# A nanobody against a Rokubacteria cupin

The target is a cupin type-2 domain-containing protein from unclassified Candidatus Rokubacteria.

Target sequence: MHYRGGDLEVMVVEVAAERSLTDPMLQGQSSWHLVLEGQALFEVGGARWELLPDESLRLETATPYTIVNPSPTRLRVLSVVSGPRGVECEGGL

Starting nanobody, numbered sequentially rather than by an antibody scheme: EVQLVESGGGLVQTGDSLRLSCAASGSTSGITIAAWFRQAPGKQRELVARVFRSGNTEYADFAKVRFTISRDTAKQTVYLQMSSLRPEDTAVYYCAVLAGGRDYWGQGTQVTVSS

Folding the sequences together gives this model.
Amino acid sequence: MHYRGGDLEVMVVEVAAERSLTDPMLQGQSSWHLVLEGQALFEVGGARWELLPDESLRLETATPYTIVNPSPTRLRVLSVVSGPRGVECEGGL
Amino acid sequence: EVQLVESGGGLVQTGDSLRLSCAASGSTSGITIAAWFRQAPGKQRELVARVFRSGNTEYADFAKVRFTISRDTAKQTVYLQMSSLRPEDTAVYYCAVLAGGRDYWGQGTQVTVSS
């Protein structure tokens, strides 16, 4: 699922077993991430945060991050990113 | 619980090679990722490399050519082989593992590369 509206972009990010994605959205000033399925390890500025299903993490600045899937099963994360003003895209409204 | 002990750091010259070791003890059967991070003075700690339980590896861009992470499952030890060392590689190197949903860190080993 992928939605853009105003200064927000909403997507479901999938990370394959034992893989990572680095800063998959190089955009806004803040982002919010909610684990839907699996186990996520977020690496942010040298710190590491584990998230389980229904747990979330908010990043208040455009700080580079990596989403790591340490498990042998697929990871799915709902990500909400605040993008630059004036970028709009309709998807699934 | 997991305990990590790093070793193998030291003072070396530009162009040298060095192998770091990280011995894990305790409840090690639950380790799903082992990794090396480094922190230079005044900088944030950064990933160098990681290895997953399956043996899959991932590297930071600066490390892809010059560094190799590996593990010896019989010894429960993770290695970082560093070659073609540069002054920019000077840092404290930390071993870290994720086990049972908890993040464990060693105390670090100093690597100093002189020009």

All structures and binding effects described here come from computation, not from measurement.

## CDR2 and the hydrophobic contacts

The starting nanobody serves as the template, the best design so far, on which swaps are made and against which they are judged. The first design combines p.Asn56Arg in CDR2 with p.Leu98Arg in CDR3. Asn56 only grazes target Glu18, whereas Leu98 rests against target Leu41 and Pro70. Under these swaps, the predicted affinity moves sharply downward.

No reliable bound structure emerges, so the new contacts are unknown. Putting a charge where leucine meets two nonpolar side chains is plausibly costly, but this design cannot separate the effects of the two arginines.

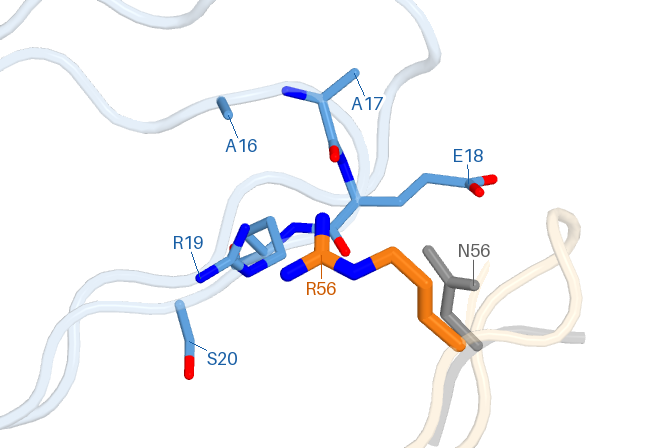
The p.Asn56Arg swap is laid onto the template's pose near target Ala16 through Ser20, with the old side chain gray, the new one orange and target residues blue. Throughout, dashed lines are the polar contacts of just the one model drawn; only those that persist from model to model count as bonds in the text.

The next design carries p.Glu58Tyr. In the template, this CDR2 glutamate hydrogen-bonds to both the backbone and the side chain of Ser20, on a target strand. For this swap, the computed binding verdict is strongly unfavorable. The tyrosine cannot be placed with confidence, but a bulky ring with a single hydroxyl is probably a poor substitute for a carboxylate that accepts two hydrogen bonds.

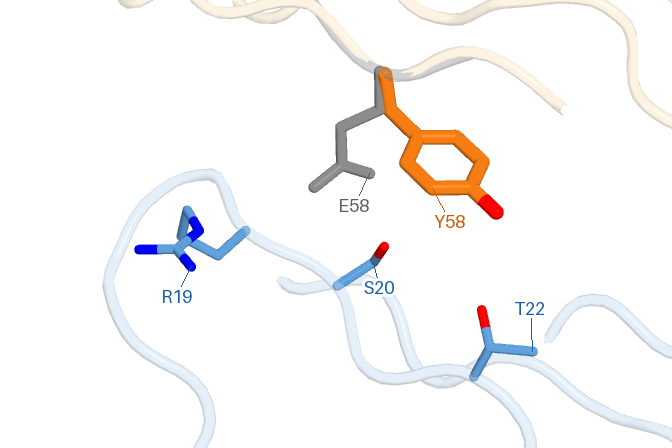
The p.Glu58Tyr swap is overlaid on the template's pose beside target Arg19, Ser20 and Thr22.

Another design pairs p.Phe52Leu with p.Glu58Lys. Phe52, also in CDR2, lies against target Glu18, Arg19, Val68 and Pro70, while Glu58 holds target Ser20. When modeled, the pair appears to impair binding severely, and the binder's position becomes uncertain. Leucine offers less packing surface than phenylalanine, and a charged lysine side chain cannot accept hydrogen bonds, so either swap could be responsible.

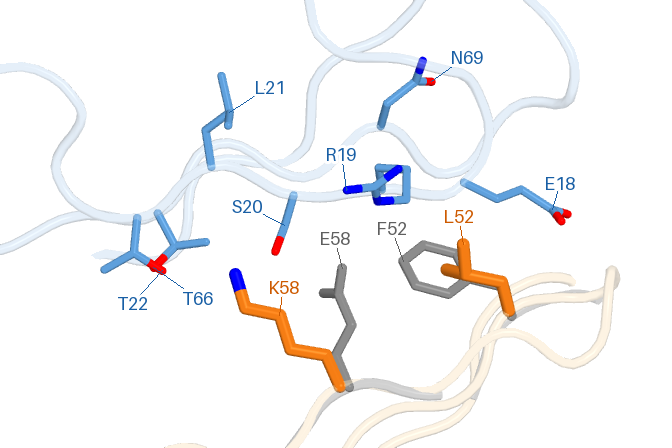
The p.Phe52Leu and p.Glu58Lys swaps are superimposed on the template's pose, with target Glu18 through Thr22, Thr66 and Asn69.

## The salt bridges

In CDR3, p.Asp103Glu lengthens an acidic side chain by one methylene group. Asp103 sits against target Arg48 and forms a salt bridge with it. Here the swap lowers predicted binding. There is no dependable picture of the glutamate's contacts, but since the charge is unchanged, the extra length and flexibility are the likely difficulty.

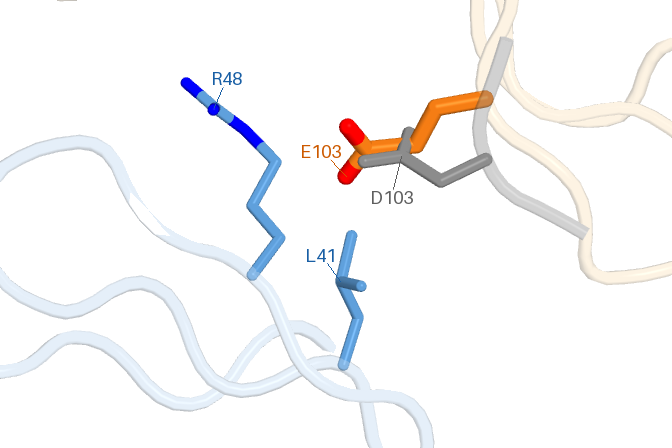
The p.Asp103Glu swap is shown with target Leu41 and Arg48.

The following design joins p.Thr32Ser in CDR1 to p.Arg50Ser in CDR2. Thr32 just brushes target Pro70. Arg50 has three partners on the target: it forms a salt bridge with Glu43, hydrogen-bonds to Ser20 and leans on Val68. If tested, this design is expected to come out behind the template.

Its binding geometry is unresolved. Serine has neither the reach nor the charge of arginine, which makes position 50 the likelier cause, although neither swap is examined alone.

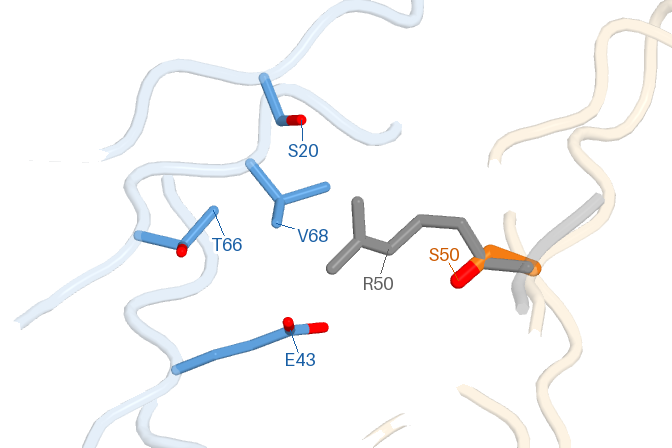
The p.Arg50Ser swap is shown among target Ser20, Glu43, Thr66 and Val68.

With p.Asp103Gln, a longer, neutral amide replaces the aspartate that pairs with target Arg48. Put simply, the swap is predicted to make the binder stick less tightly. No trustworthy contacts are available for the glutamine. Losing the salt bridge may matter, but glutamate keeps the charge and also falls behind, so the length they share is the more economical explanation.

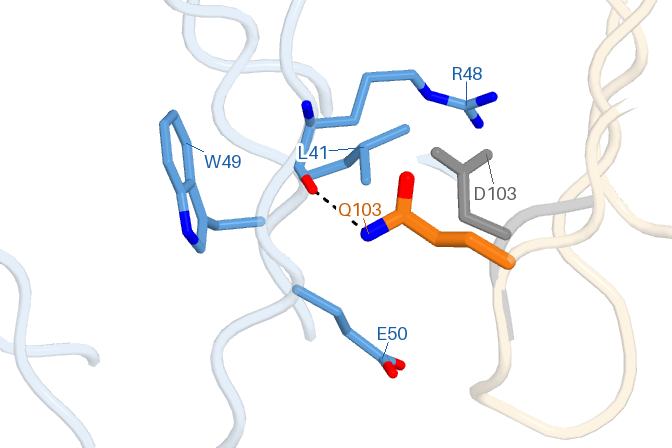
The p.Asp103Gln swap is shown with target Leu41, Arg48, Trp49 and Glu50.

## Around target Glu18

The swap p.Ser54Lys puts a long, positive side chain into CDR2. Ser54 hydrogen-bonds to target Glu18 through both its backbone and its hydroxyl. Under this swap, the modeled affinity falls steeply, and no well-defined complex is found. Opposite charges might seem a natural match, but lysine removes the hydroxyl and probably cannot reproduce the close fit of serine against the glutamate.

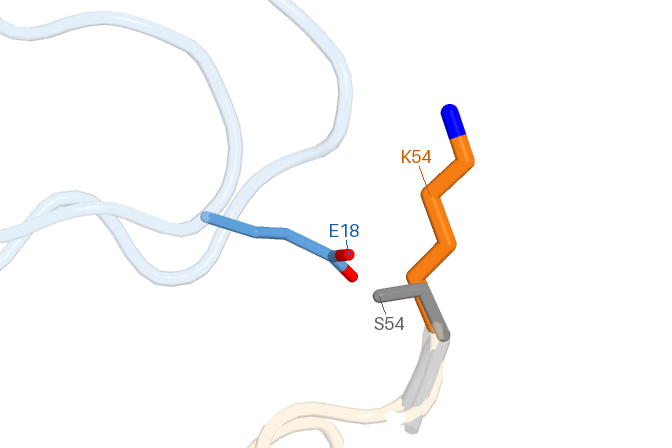
The p.Ser54Lys swap is laid onto the template's pose next to target Glu18.

Two earlier swaps now come together, p.Asn56Arg and p.Asp103Glu. They replace the asparagine at the fringe of target Glu18 and the aspartate bridged to target Arg48. Looking at the pair, the predicted verdict is strongly unfavorable.

Neither new side chain can be located reliably. The loss is larger than with p.Asp103Glu alone, which suggests that Arg56 does harm of its own, though the faint original contact does not explain why.

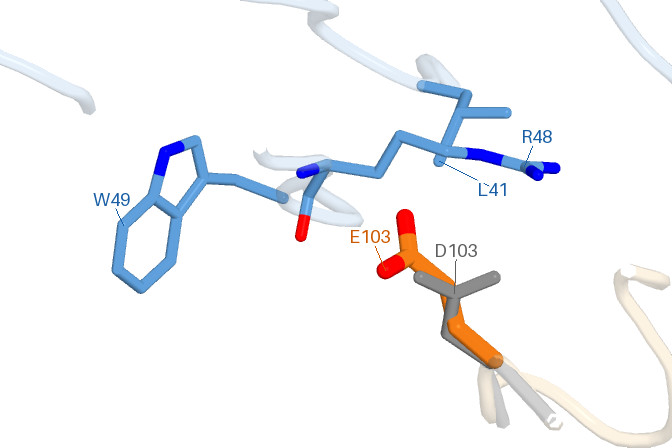
The p.Asp103Glu swap of this design is overlaid on the template's pose, with target Leu41, Arg48 and Trp49.

A single swap, p.Asn56Pro, alters the same asparagine, whose only contact is that light touch on target Glu18. As modeled, it appears to impair binding greatly, leaving no convincing bound arrangement. Proline restricts the backbone and lacks an amide hydrogen, so it may distort the stretch of CDR2 that presents Ser54 and Glu58 to the target.

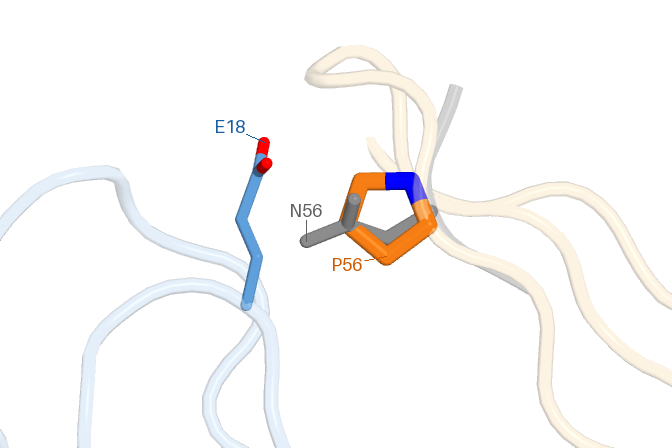
The p.Asn56Pro swap is superimposed on the template's pose near target Glu18.

## CDR3 and CDR1

The next design makes two swaps in CDR3, p.Gly101Ala and p.Asp103Thr. Gly101 skims target Gln39 and Glu50, and Asp103 makes its salt bridge with target Arg48. Here the swaps raise predicted binding by a wide margin, and this design becomes the template.

Thr103 gives up the salt bridge but still lies against target Arg48, and it hydrogen-bonds to target Glu50 through both backbone and side chain. Ala101 makes only glancing contacts, now including target Leu52, and the backbone of binder Gly100 gains a hydrogen bond to target Gln39. Elsewhere, binder Arg50 loses its bond to target Ser20 in this model and comes close to the like charge of target Arg48.

A short, neutral hydroxyl side chain plausibly suits a strand that displays both Arg48 and Glu50, since it can donate a hydrogen bond to the acid that aspartate would repel. Alanine may also steady the loop. The gain belongs to the pair, as neither swap is isolated.

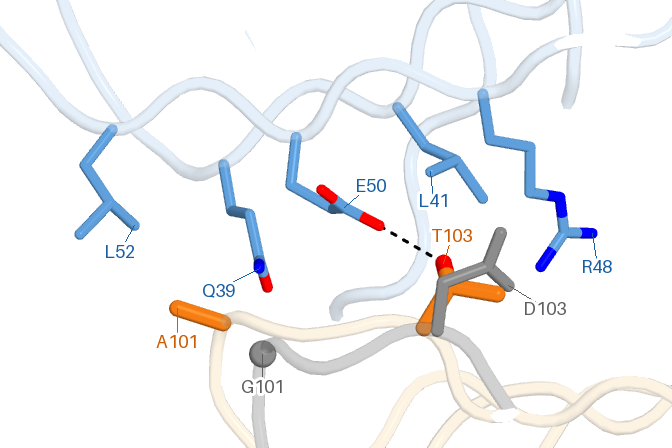
The p.Asp103Thr and p.Gly101Ala swaps are shown with target Gln39, Leu41, Arg48, Glu50 and Leu52.

On this template, p.Ile33Leu moves the branch point of a CDR1 side chain that rests on target Pro70. If tested, the design is predicted to come out ahead. It becomes the template, carrying Leu33, Ala101 and Thr103 forward.

Leu33 rests on the same proline. Binder Phe37, in the framework, shifts from target Arg48 to Glu43, and binder Phe52 no longer presses on target Arg19. Leucine's shape may let the surfaces settle together differently, but the contacts give no clear reason for the gain.

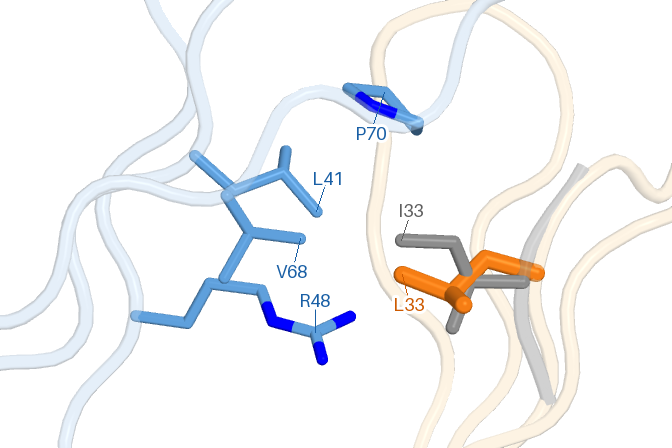
The p.Ile33Leu swap is shown with target Leu41, Arg48, Val68 and Pro70.

## Polar contacts across the loops

A further design combines p.Arg50His and p.Glu58Ala. In the current template, Arg50 again hydrogen-bonds to target Ser20, keeps its contacts with target Glu43 and Val68, and remains near target Arg48. Glu58 holds target Ser20 and also lies along target Arg19. Put simply, the swaps are expected to make the binder stick far less tightly.

The complex cannot be modeled with assurance. Histidine is shorter than arginine and mostly neutral, and alanine has no polar side chain. Any relief from repulsion between the two arginines is probably outweighed by the loss of polar bonds.

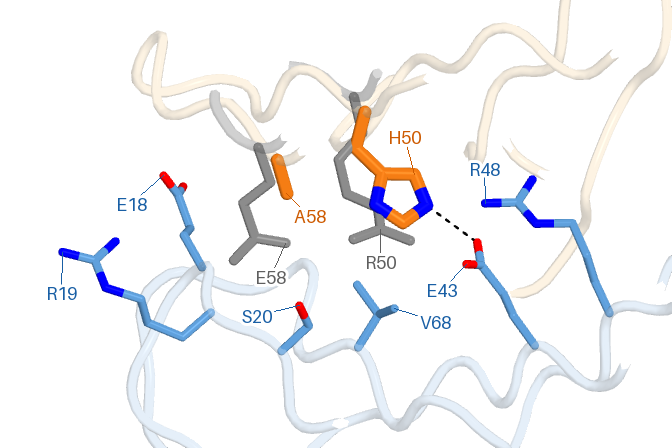
The p.Arg50His and p.Glu58Ala swaps are shown with target Glu18, Arg19, Ser20, Glu43, Arg48 and Val68.

Next come p.Ala35Ser in CDR1 and p.Gly100Arg in CDR3. Ala35 scarcely reaches target Arg48, and Gly100 bonds through its backbone to target Gln39. Under these swaps, the computed affinity hardly moves, and neither is kept.

Ser35 gains a hydrogen bond to target Arg48, while Arg100 preserves the backbone bond and adds no contact. The new hydrogen bond may only repay the cost of removing water from its partners, or the two swaps may offset each other.

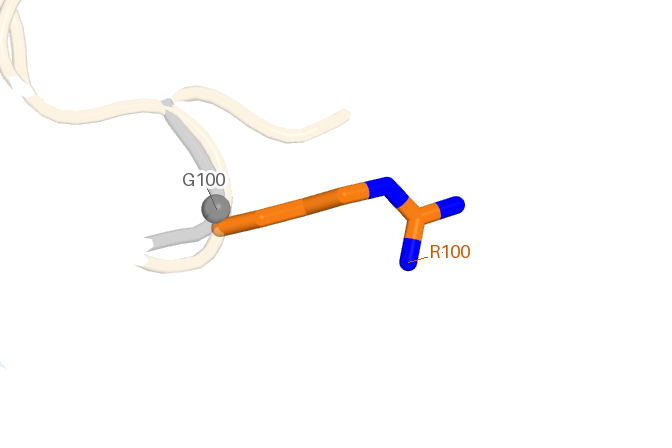
The p.Gly100Arg swap is shown with no target residue close enough to be drawn.

The swap p.Glu58Tyr returns on the current template, where the glutamate touches target Arg19 and bonds to target Ser20. In this setting, the predicted binding verdict is strongly unfavorable, and again no credible placement is found. The same result in two backgrounds suggests that the CDR1 and CDR3 changes have not freed the binder from its reliance on Glu58.

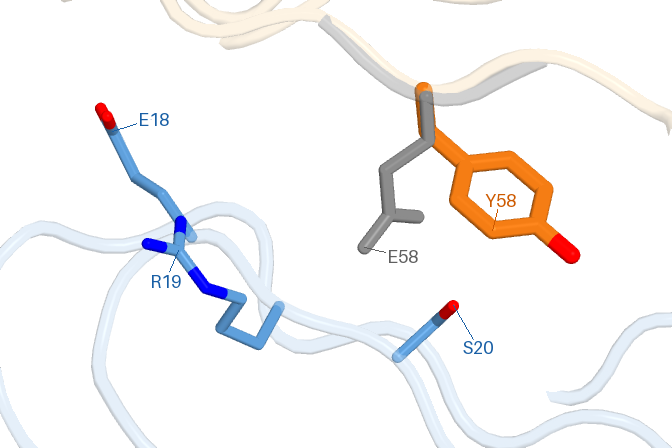
The p.Glu58Tyr swap is laid onto the current template's pose beside target Glu18, Arg19 and Ser20.

Another design couples p.Asn56Thr with p.Glu58Leu. Asn56 now lightly touches target Glu18 and Arg19, while Glu58 supplies the hydrogen bonds to target Ser20. This combination, when modeled, appears to impair binding severely, and its contacts remain undetermined. Leucine might preserve some packing, but its side chain cannot hydrogen-bond. That fits the other losses involving position 58, although Thr56 may contribute.

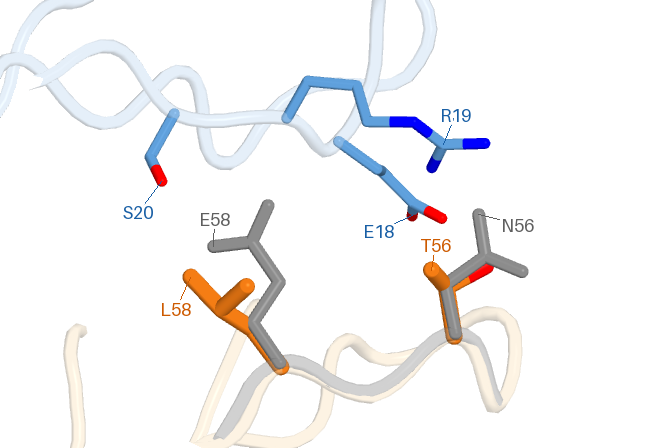
The p.Glu58Leu and p.Asn56Thr swaps are overlaid on the template's pose, with target Glu18, Arg19 and Ser20.

The swaps p.Ser54Thr and p.Asn56Gln each keep a functional group and add one carbon. Ser54 grips target Glu18 by backbone and hydroxyl, and Asn56 sits at the edge of target Glu18 and Arg19. Here the pair lowers predicted binding greatly. No firm structure is obtained, and the two effects cannot be separated, but this part of CDR2 may have little tolerance for added bulk or altered backbone preferences.

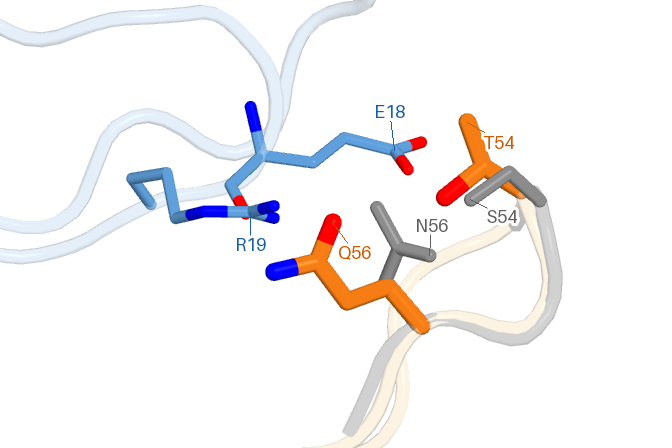
The p.Ser54Thr and p.Asn56Gln swaps are superimposed on the template's pose near target Glu18 and Arg19.

## The whole interface

The best design overall carries p.Ile33Leu, p.Gly101Ala and p.Asp103Thr. It is predicted to bind far better than the starting nanobody, and its interface is modeled with confidence.

Final sequence: EVQLVESGGGLVQTGDSLRLSCAASGSTSGITLAAWFRQAPGKQRELVARVFRSGNTEYADFAKVRFTISRDTAKQTVYLQMSSLRPEDTAVYYCAVLAGARTYWGQGTQVTVSS

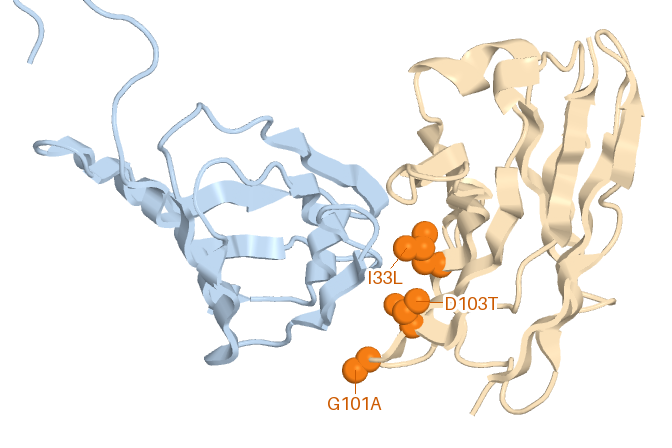
The whole final complex is shown with the target pale blue, the binder pale orange and the side chains that differ from the start as orange spheres.

The predictions favor keeping the polar residues of CDR2: a small hydroxyl at Ser54 for target Glu18, a carboxylate at Glu58 for target Ser20, and a long cation at Arg50 for target Glu43. Beside these, binder Leu33, Phe52 and Leu98 cover the target's nonpolar Leu41, Val68 and Pro70. Leucine is preferred to isoleucine at position 33, while the evidence for positions 50, 52 and 98 comes only from paired swaps. Framework residues Phe37, Gln44 and Arg45 meet target Glu43, Gly45 and Gly46, respectively, but are never varied.

In CDR3, the predictions favor alanine at 101 together with threonine at 103, whose short, neutral side chain hydrogen-bonds to both target Arg48 and Glu50 in the final model. Binder position 100 reaches target Gln39 through its backbone and seems to need no side chain for it. The predictions disfavor the longer glutamate or glutamine at 103, lysine at 54 and tyrosine at 58. They also favor leaving Asn56 alone: although it scarcely meets the target, every design that changes it, singly or with another swap, falls far behind.